The target is a tetratricopeptide repeat protein from Glaesserella parasuis.

Target sequence: QDYHQAVKWYQKAAEQGRAEAQYNLGLMYDNGQGVNQDYHQAAKWYQKAAEQGHAKAQVNLGVMYDKGQGVNQDYHQAVKWYQKAAEQG

Starting nanobody binder, numbered sequentially along the chain: QVQLVESGGGLVQSGDSLRLSCTASGRISSIPGMGWYRQAPGKRRELVADILSHGYTNYADSVKGRFTISRDNTKDTVYLQMNSLKPEDTAVYYCNAINSNGGAAYWGKGTQVTVSS

Structure prediction before any mutation:
């Protein structure tokens, strides 16, 4: 139940373009917390946060491409996103 | 939690070779990607080479043909063979490992490579 309320808050902020909310909403879909697990939705939200430079979202998006979760497997995309995250740290 | 320990750095002359090692505290077969980055004084950290758990490799243009990344799962170690070293390769070299659970990647403390002309 706490997760259902968290999803509602993150959804609103994510739709407003807040990168941290997009990352957290991606995590909730990734883990099935407050929503049914949905890798396609997770990848979609991670992508939005990753495009804004969110390093953890870039790592998670890279892993999704590496494993083919919610996106077609693509090792080139995986290393691209891993590299973007690493260059920030 | 994965700890990474680099070794093999040192002072060499232009044209020499060095081999860097990065040993992980856990099984590298379960880590989706590992790689080497370097940072020269006054510059931002840049990719040198990546290797994925299934063997896909990726190299920076500046090192293609001179450097080779490889892995030995039995020793939980990733290597960077650096041939035909140039003064511009001088940097601290950092080992990197992707956190398969998401979040921040793991980094070693770095090993210094210095190439004199």
């Amino acid at each position: 139940q706490d997760y259902h309320q968290a999803v509602k808050w993150y959804q609103k902020a994510a739709e407003q373009g807040r990168a941290e909310a997009q990352y957290n909403l991606g995590l909730m879909y990734d883990n099935g917390q407050g929503v049914n697990q949905d890798y396609h939705q997770a990848a979609k939200w991670y992508q939005k946060a990753a495009e804004q430079g969110h390093a953890k979202a870039q790592v998670n998006l890279g892993v999704m491409y590496d494993k083919g979760q919610g996106v077609n497997q693509d090792y080139h995309q995986a290393v691209k996103w891993y590299q973007k995250a690493a260059e920030q740290g | 939690q994965v700890q990474l320990v680099e070794s093999g750095g040192g002072l060499v002359q232009s044209g020499d070779s060095l081999r860097l090692s990065c040993t992980a505290s856990g099984r590298i077969s379960s880590i989706p990607g590992m790689g080497w980055y370097r940072q020269a004084p006054g510059k931002r950290r840049e990719l040198v080479a990546d290797i994925l758990s299934h063997g896909y490799t990726n190299y920076a243009d500046s090192v293609k043909g001179r450097f080779t990344i490889s892995r030995d799962n039995t020793k939980d170690t990733v290597y960077l063979q650096m041939n035909s070293l140039k003064p511009e390769d001088t940097a601290v070299y950092y080992c990197n490992a992707i956190n398969s659970n998401g979040g921040a990647a793991y980094w070693g403390k770095g090993t210094q490579v210095t190439v004199s002309s």

All structures and binding effects described here were predicted by computation; none was measured in a laboratory.

## Round 1: G103A

G103A, in the binder's CDR3, gave a predicted gain and became the baseline. Gly103 had made a backbone hydrogen bond to target Asn60, whereas alanine packed against target Lys56 and Val59. Binder Ile98 also reached Val59, although framework residues Tyr37 and Arg45 lost contacts. The added methyl group probably improved nonpolar packing around Val59.

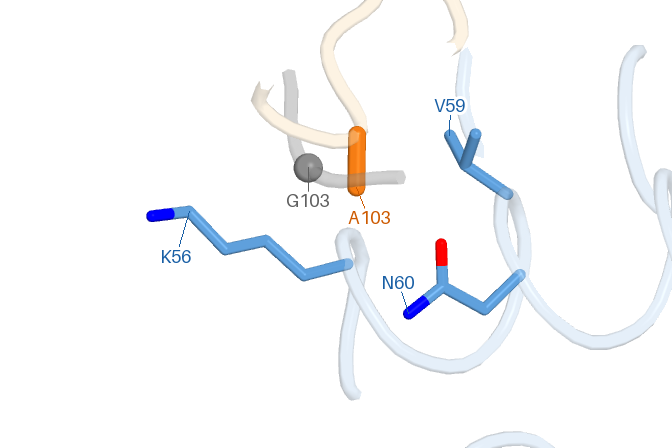
G103A beside target Lys56, Val59 and Asn60, with the old side chain gray, the new one orange and target residues blue. Only one of the repeated predictions is pictured each time, with dashes for its possible hydrogen bonds; some don't hold up in repeat predictions, and the text doesn't count them.

## Round 2: L52R

A large predicted loss followed L52R in CDR2. Leucine had rested against target Tyr75, Val79 and Tyr82, and with arginine the complex could not be modelled reliably. A long, charged side chain presumably suited this hydrophobic patch poorly.

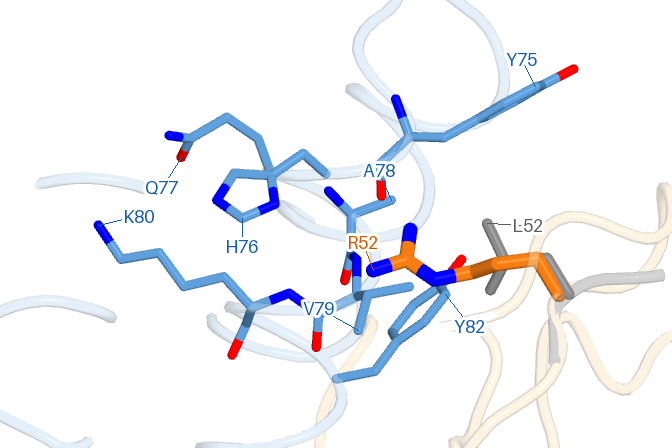
L52R laid onto the earlier pose, near target Tyr75, Val79 and Tyr82.

## Round 3: H54Y

H54Y brought a large predicted loss. Histidine had packed against target Tyr75 from CDR2, but the tyrosine variant found no convincing binding arrangement. The larger ring may have lacked room.

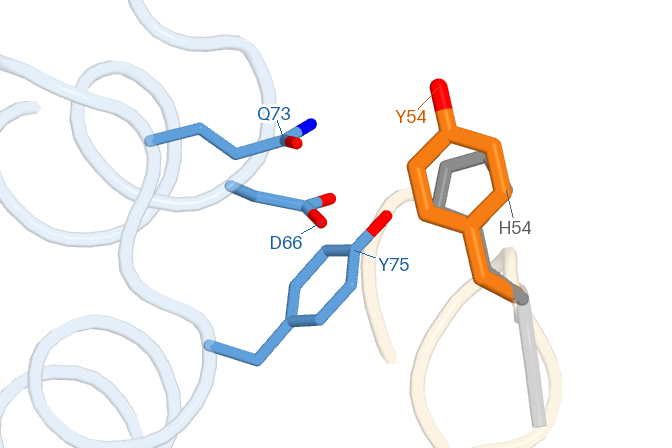
H54Y with target Asp66, Gln73 and Tyr75.

## Round 4: G33P and A104H

Together, G33P and A104H produced a predicted loss. In CDR1, proline reached target Tyr82 where glycine had made no lasting contact, but the binder shifted and its neighboring Pro32 left that ring. His104 did not keep even alanine's faint contact with target Val59. Either mutation could have been responsible.

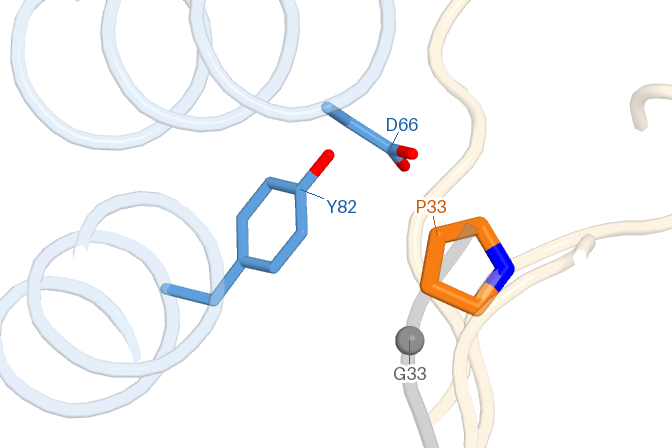
G33P with target Asp66 and Tyr82.

## Round 5: P32R and N99S

The pair P32R and N99S caused a large predicted loss, leaving the binder's placement uncertain. Pro32 had packed against target Tyr82, while Asn99 had only grazed target Val59. Removing proline's compact ring seemed the likelier cause, though the mutations were not separated.

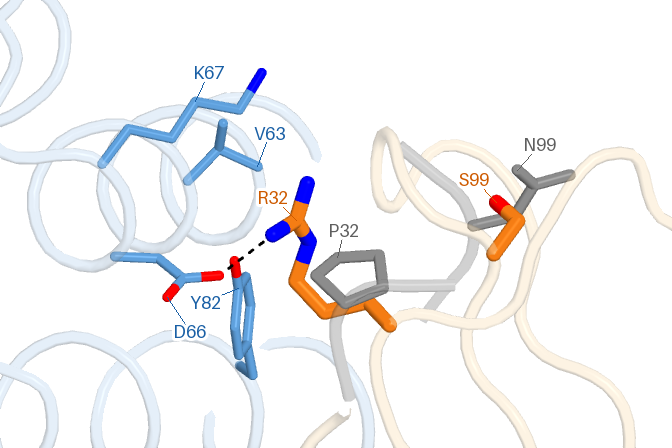
P32R and N99S with target Val63, Asp66, Lys67 and Tyr82.

## Round 6: N99D and A104E

N99D and A104E yielded a predicted gain, and both entered the baseline. Asp99, like asparagine, only brushed target Val59. Glu104 replaced a similarly faint contact with a salt bridge to target Lys56, which also formed a hydrogen bond with the backbone of binder Gly102. A more acidic CDR3 plausibly complemented the lysine, but each mutation's share was unknown.

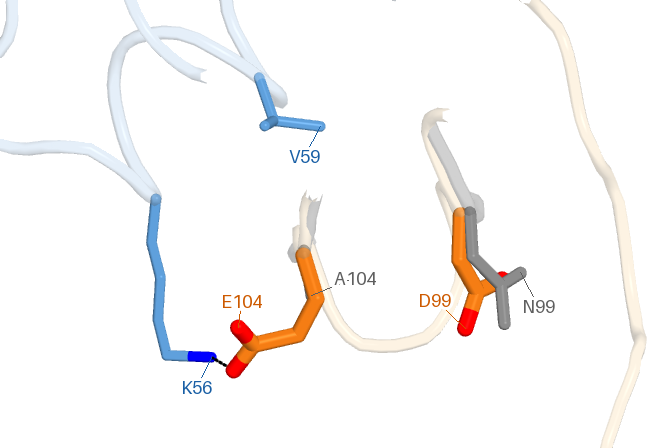
A104E and N99D with target Lys56 and Val59.

## Round 7: G102I and E104A

Predicted binding was essentially unchanged by G102I with E104A, so the baseline stood. Both the backbone hydrogen bond and the salt bridge to target Lys56 disappeared, and Ile102 only skimmed that residue. Elsewhere, binder Asp50 gained a hydrogen bond to target Gln83 as binder Leu47 lost contact with it. The Lys56 interactions were apparently dispensable here, or their removal was offset.

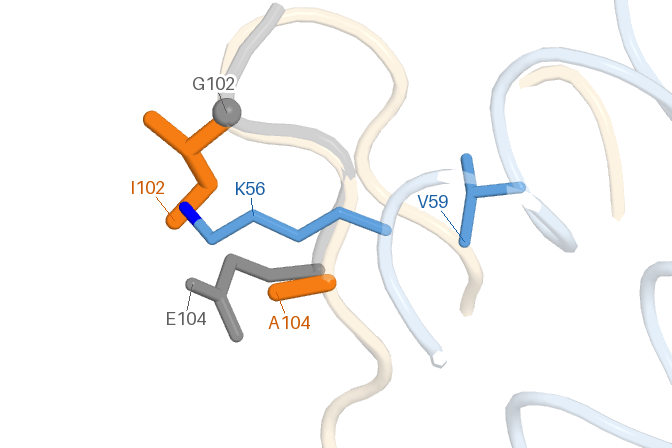
E104A and G102I with target Lys56 and Val59.

## Round 8: H54S and G102V

A predicted gain came from H54S with G102V, and both were carried forward. Serine kept the packing against target Tyr75 but gave up a hydrogen bond that histidine had by then formed with target Asp66. Val102 retained glycine's backbone bond to target Lys56. The contacts did not explain the gain; relief of crowding at position 54 or a less flexible CDR3 might have contributed.

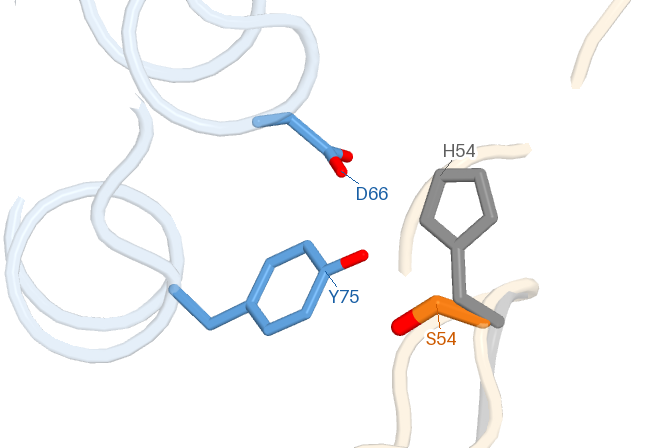
H54S with target Asp66 and Tyr75.

## Round 9: I98L and D99Y

Combining I98L with D99Y led to a large predicted loss, and no dependable model of the complex emerged. Binder Ile98 had spanned target Val59 and Tyr82, while Asp99 had scarcely reached Val59. Leucine's different branching or tyrosine's bulk could have disturbed the fit of CDR3.

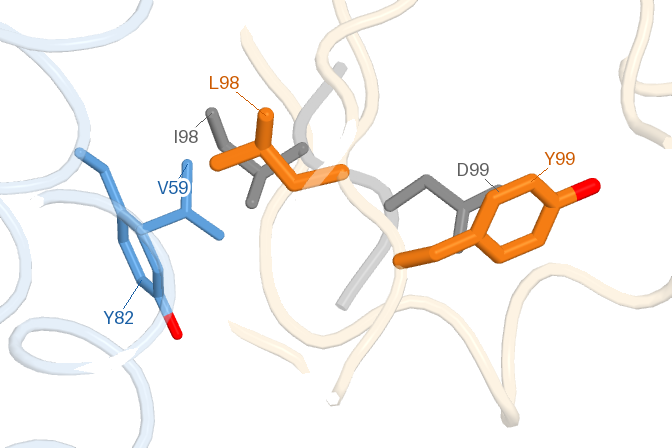
I98L and D99Y with target Val59 and Tyr82.

## Round 10: S54Y and E104A

For S54Y with E104A, the predicted loss was large. Serine had packed against target Tyr75, yet the bigger tyrosine made only glancing contact with it and with target Asp66. Ala104 again forfeited the salt bridge to target Lys56. Since tyrosine alone had been costly in round 3, and E104A had been tolerated alongside G102I, position 54 was the stronger suspect.

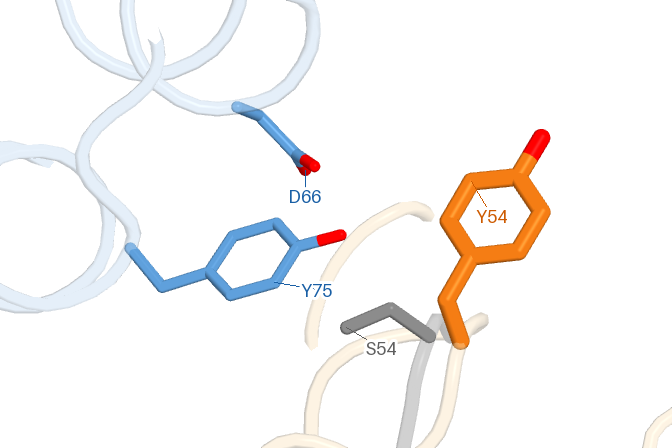
S54Y with target Asp66 and Tyr75.

## Round 11: S54D

S54D on its own resulted in a large predicted loss. Serine's contact with target Tyr75 gave way to a complex with no well-defined arrangement. Aspartate is small, so its charge, possibly repelled by target Asp66, was a likelier problem than its size.

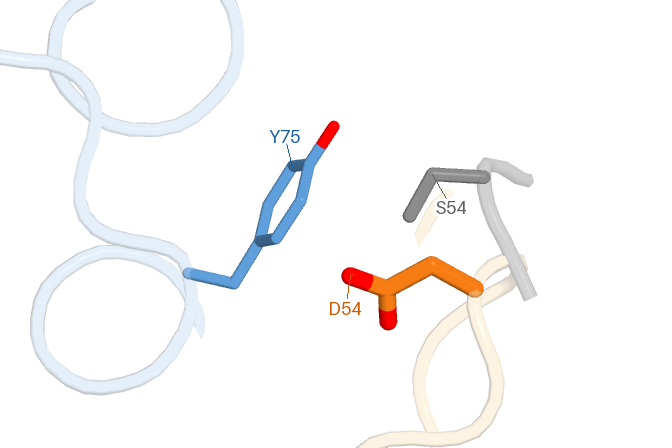
S54D beside target Tyr75.

## Round 12: D50W and N96D

D50W and N96D made no appreciable predicted difference and were not kept. In CDR2, Asp50 had been at the fringe of target Val79, whereas tryptophan covered Val79, Tyr82 and Gln83. Position 96 remained marginal to target Ala86. Binder Tyr37 and Asn58 added hydrogen bonds to target Glu87 and Gln83, respectively, so a richer set of contacts did not guarantee a gain.

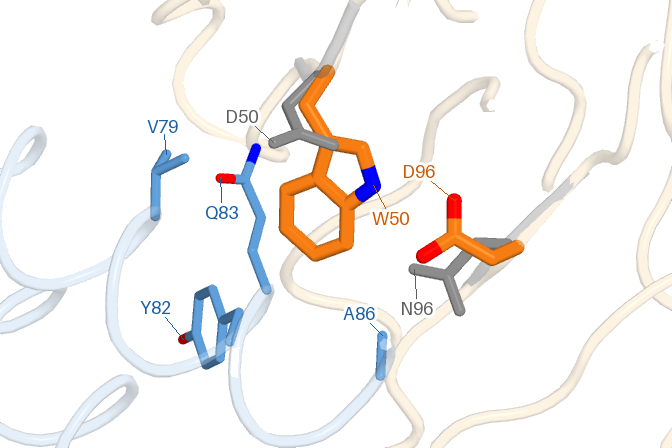
D50W and N96D with target Val79, Tyr82, Gln83 and Ala86.

## Round 13: G33Y

G33Y delivered a large predicted gain and joined the baseline. Where glycine had offered no persistent contact, tyrosine packed against target Tyr82 and Gln83. Binder Asp50 gained a hydrogen bond to Gln83, while binder Leu47 and Ala105 lost their contacts with target Gln83 and Ala86, respectively. The broad aromatic ring probably filled unused space against the target helix.

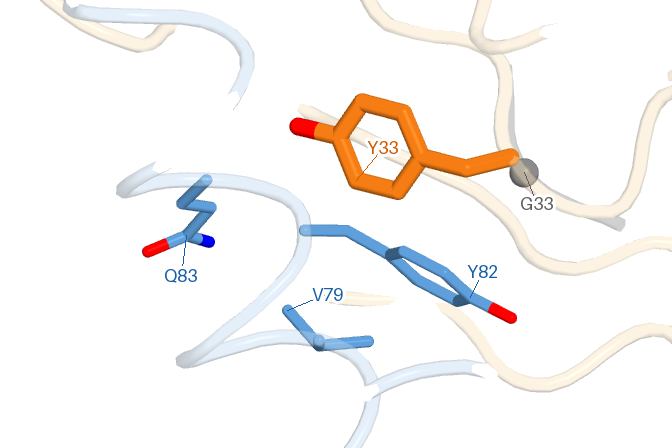
G33Y with target Val79, Tyr82 and Gln83.

## Round 14: D50W and V102Y

The outcome of D50W with V102Y was a predicted loss. Trp50 traded aspartate's hydrogen bond to target Gln83 for packing on target Val79, while Tyr102 preserved the backbone bond to target Lys56. Binder Tyr33 gained contact with Val79 and a hydrogen bond to Gln83, but binder Tyr56 left Val79. Tryptophan may have competed for space with Tyr33, although a cost from Tyr102 could not be excluded.

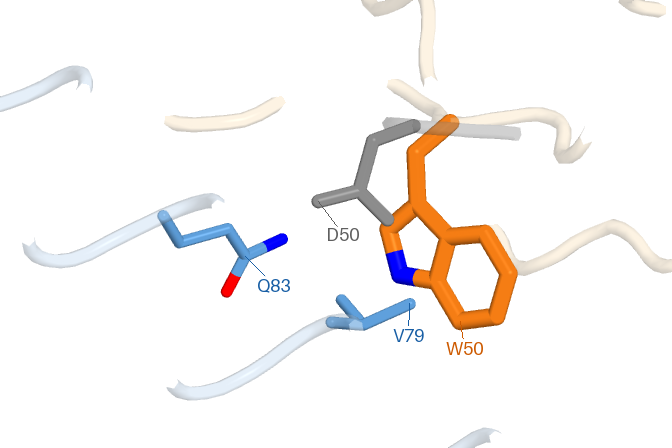
D50W with target Val79 and Gln83.

## Round 15: S100G

S100G was neutral in the prediction and was not adopted. Serine and glycine alike only skirted target Val59, Asn60 and Val63, suggesting that the hydroxyl on this CDR3 residue contributed little.

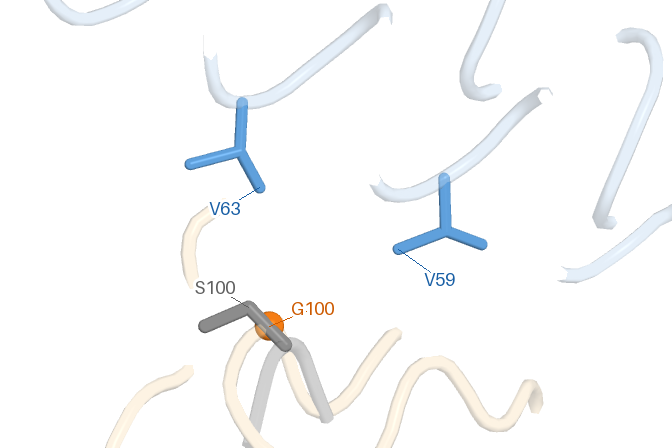
S100G with target Val59 and Val63.

## Round 16: D50Y and L52M

Pairing D50Y with L52M gave a predicted loss. Tyr50 packed against target Val79 in place of the hydrogen bond to target Gln83, and the binder's Tyr33 and Tyr56 changed contacts as in round 14. Met52 kept target Tyr75 and Val79 but missed Tyr82, which leucine had reached. A crowded position 50, poorer packing at 52, or both could have explained the result.

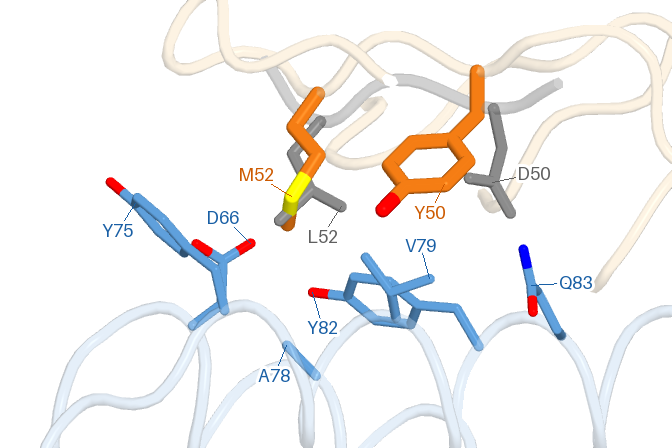
L52M and D50Y with target Tyr75, Val79, Tyr82 and Gln83.

## Round 17: Y33K

With Y33K came a predicted loss. Lysine still lay against target Tyr82 but no longer packed on target Gln83, and new contacts from binder Asn58 and Ala105 did not compensate. A flexible, charged chain seemed a poor substitute for tyrosine's flat surface.

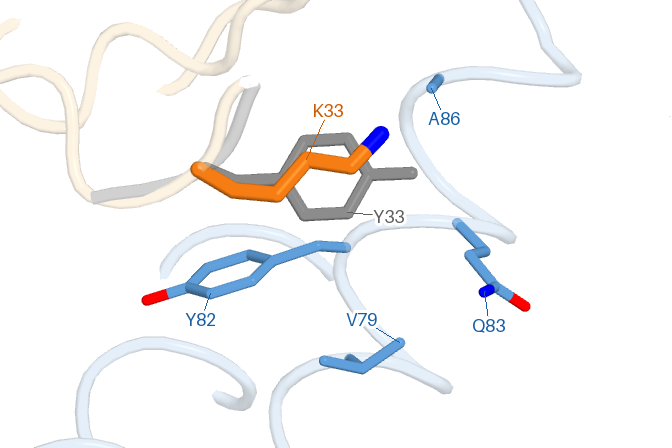
Y33K with target Val79, Tyr82, Gln83 and Ala86.

## Round 18: L52A

L52A incurred a large predicted loss. Of leucine's contacts with target Tyr75, Val79 and Tyr82, alanine retained only a trace at Val79, and binder Trp107 lost its hydrogen bond to the backbone of target Ala86. Taken with the arginine and methionine variants, this suggested that the patch needed a nonpolar side chain of leucine's size and shape.

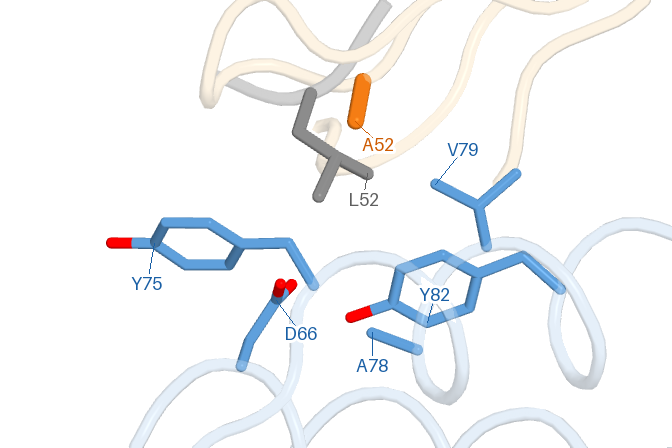
L52A with target Tyr75, Val79 and Tyr82.

## Round 19: Y56R and S100E

Y56R and S100E together registered a predicted loss. In CDR2, Tyr56 had covered target Tyr75, His76 and Val79, whereas arginine kept only Tyr75. Glu100 turned a peripheral position into a salt bridge with target Lys67. The lost aromatic packing may have outweighed that ion pair, but neither mutation was tested alone.

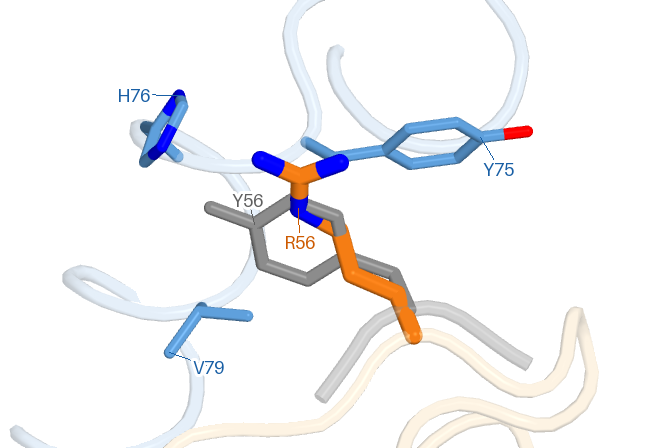
Y56R with target Tyr75, His76 and Val79.

## What the target favored

The best design was the baseline set in round 13. It carried G33Y, H54S, N99D, G102V, G103A and A104E, for a large predicted gain over the start and a confidently modelled interface.

Final sequence: QVQLVESGGGLVQSGDSLRLSCTASGRISSIPYMGWYRQAPGKRRELVADILSSGYTNYADSVKGRFTISRDNTKDTVYLQMNSLKPEDTAVYYCNAIDSNVAEAYWGKGTQVTVSS

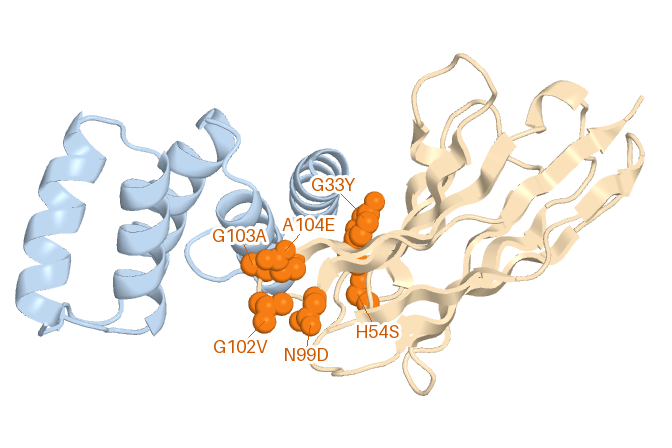
The final complex, with the target pale blue, the binder pale orange and side chains that differ from the start as orange spheres.

The predictions favored close packing on the helical surface formed by target Tyr75, Val79, Tyr82 and Gln83. On the binder, that meant leucine at 52, an aromatic ring at 33 and probably another at 56, with Pro32 and Ile98 best left in place against Tyr82. Position 54 suited a small, neutral side chain. Once Tyr33 was present, the better designs kept Asp50 bonded to target Gln83, while framework Trp107 rested on target Ala86 and Gly89.

Around target Lys56 and Val59, the predictions favored alanine over glycine at binder position 103. Val102 and Glu104 supplied a backbone hydrogen bond and a salt bridge to Lys56, though neither mutation's benefit was isolated. They argued against arginine or alanine at binder position 52, tyrosine or aspartate at 54, lysine in place of Tyr33 and, less certainly, a second bulky ring at 50 alongside that tyrosine.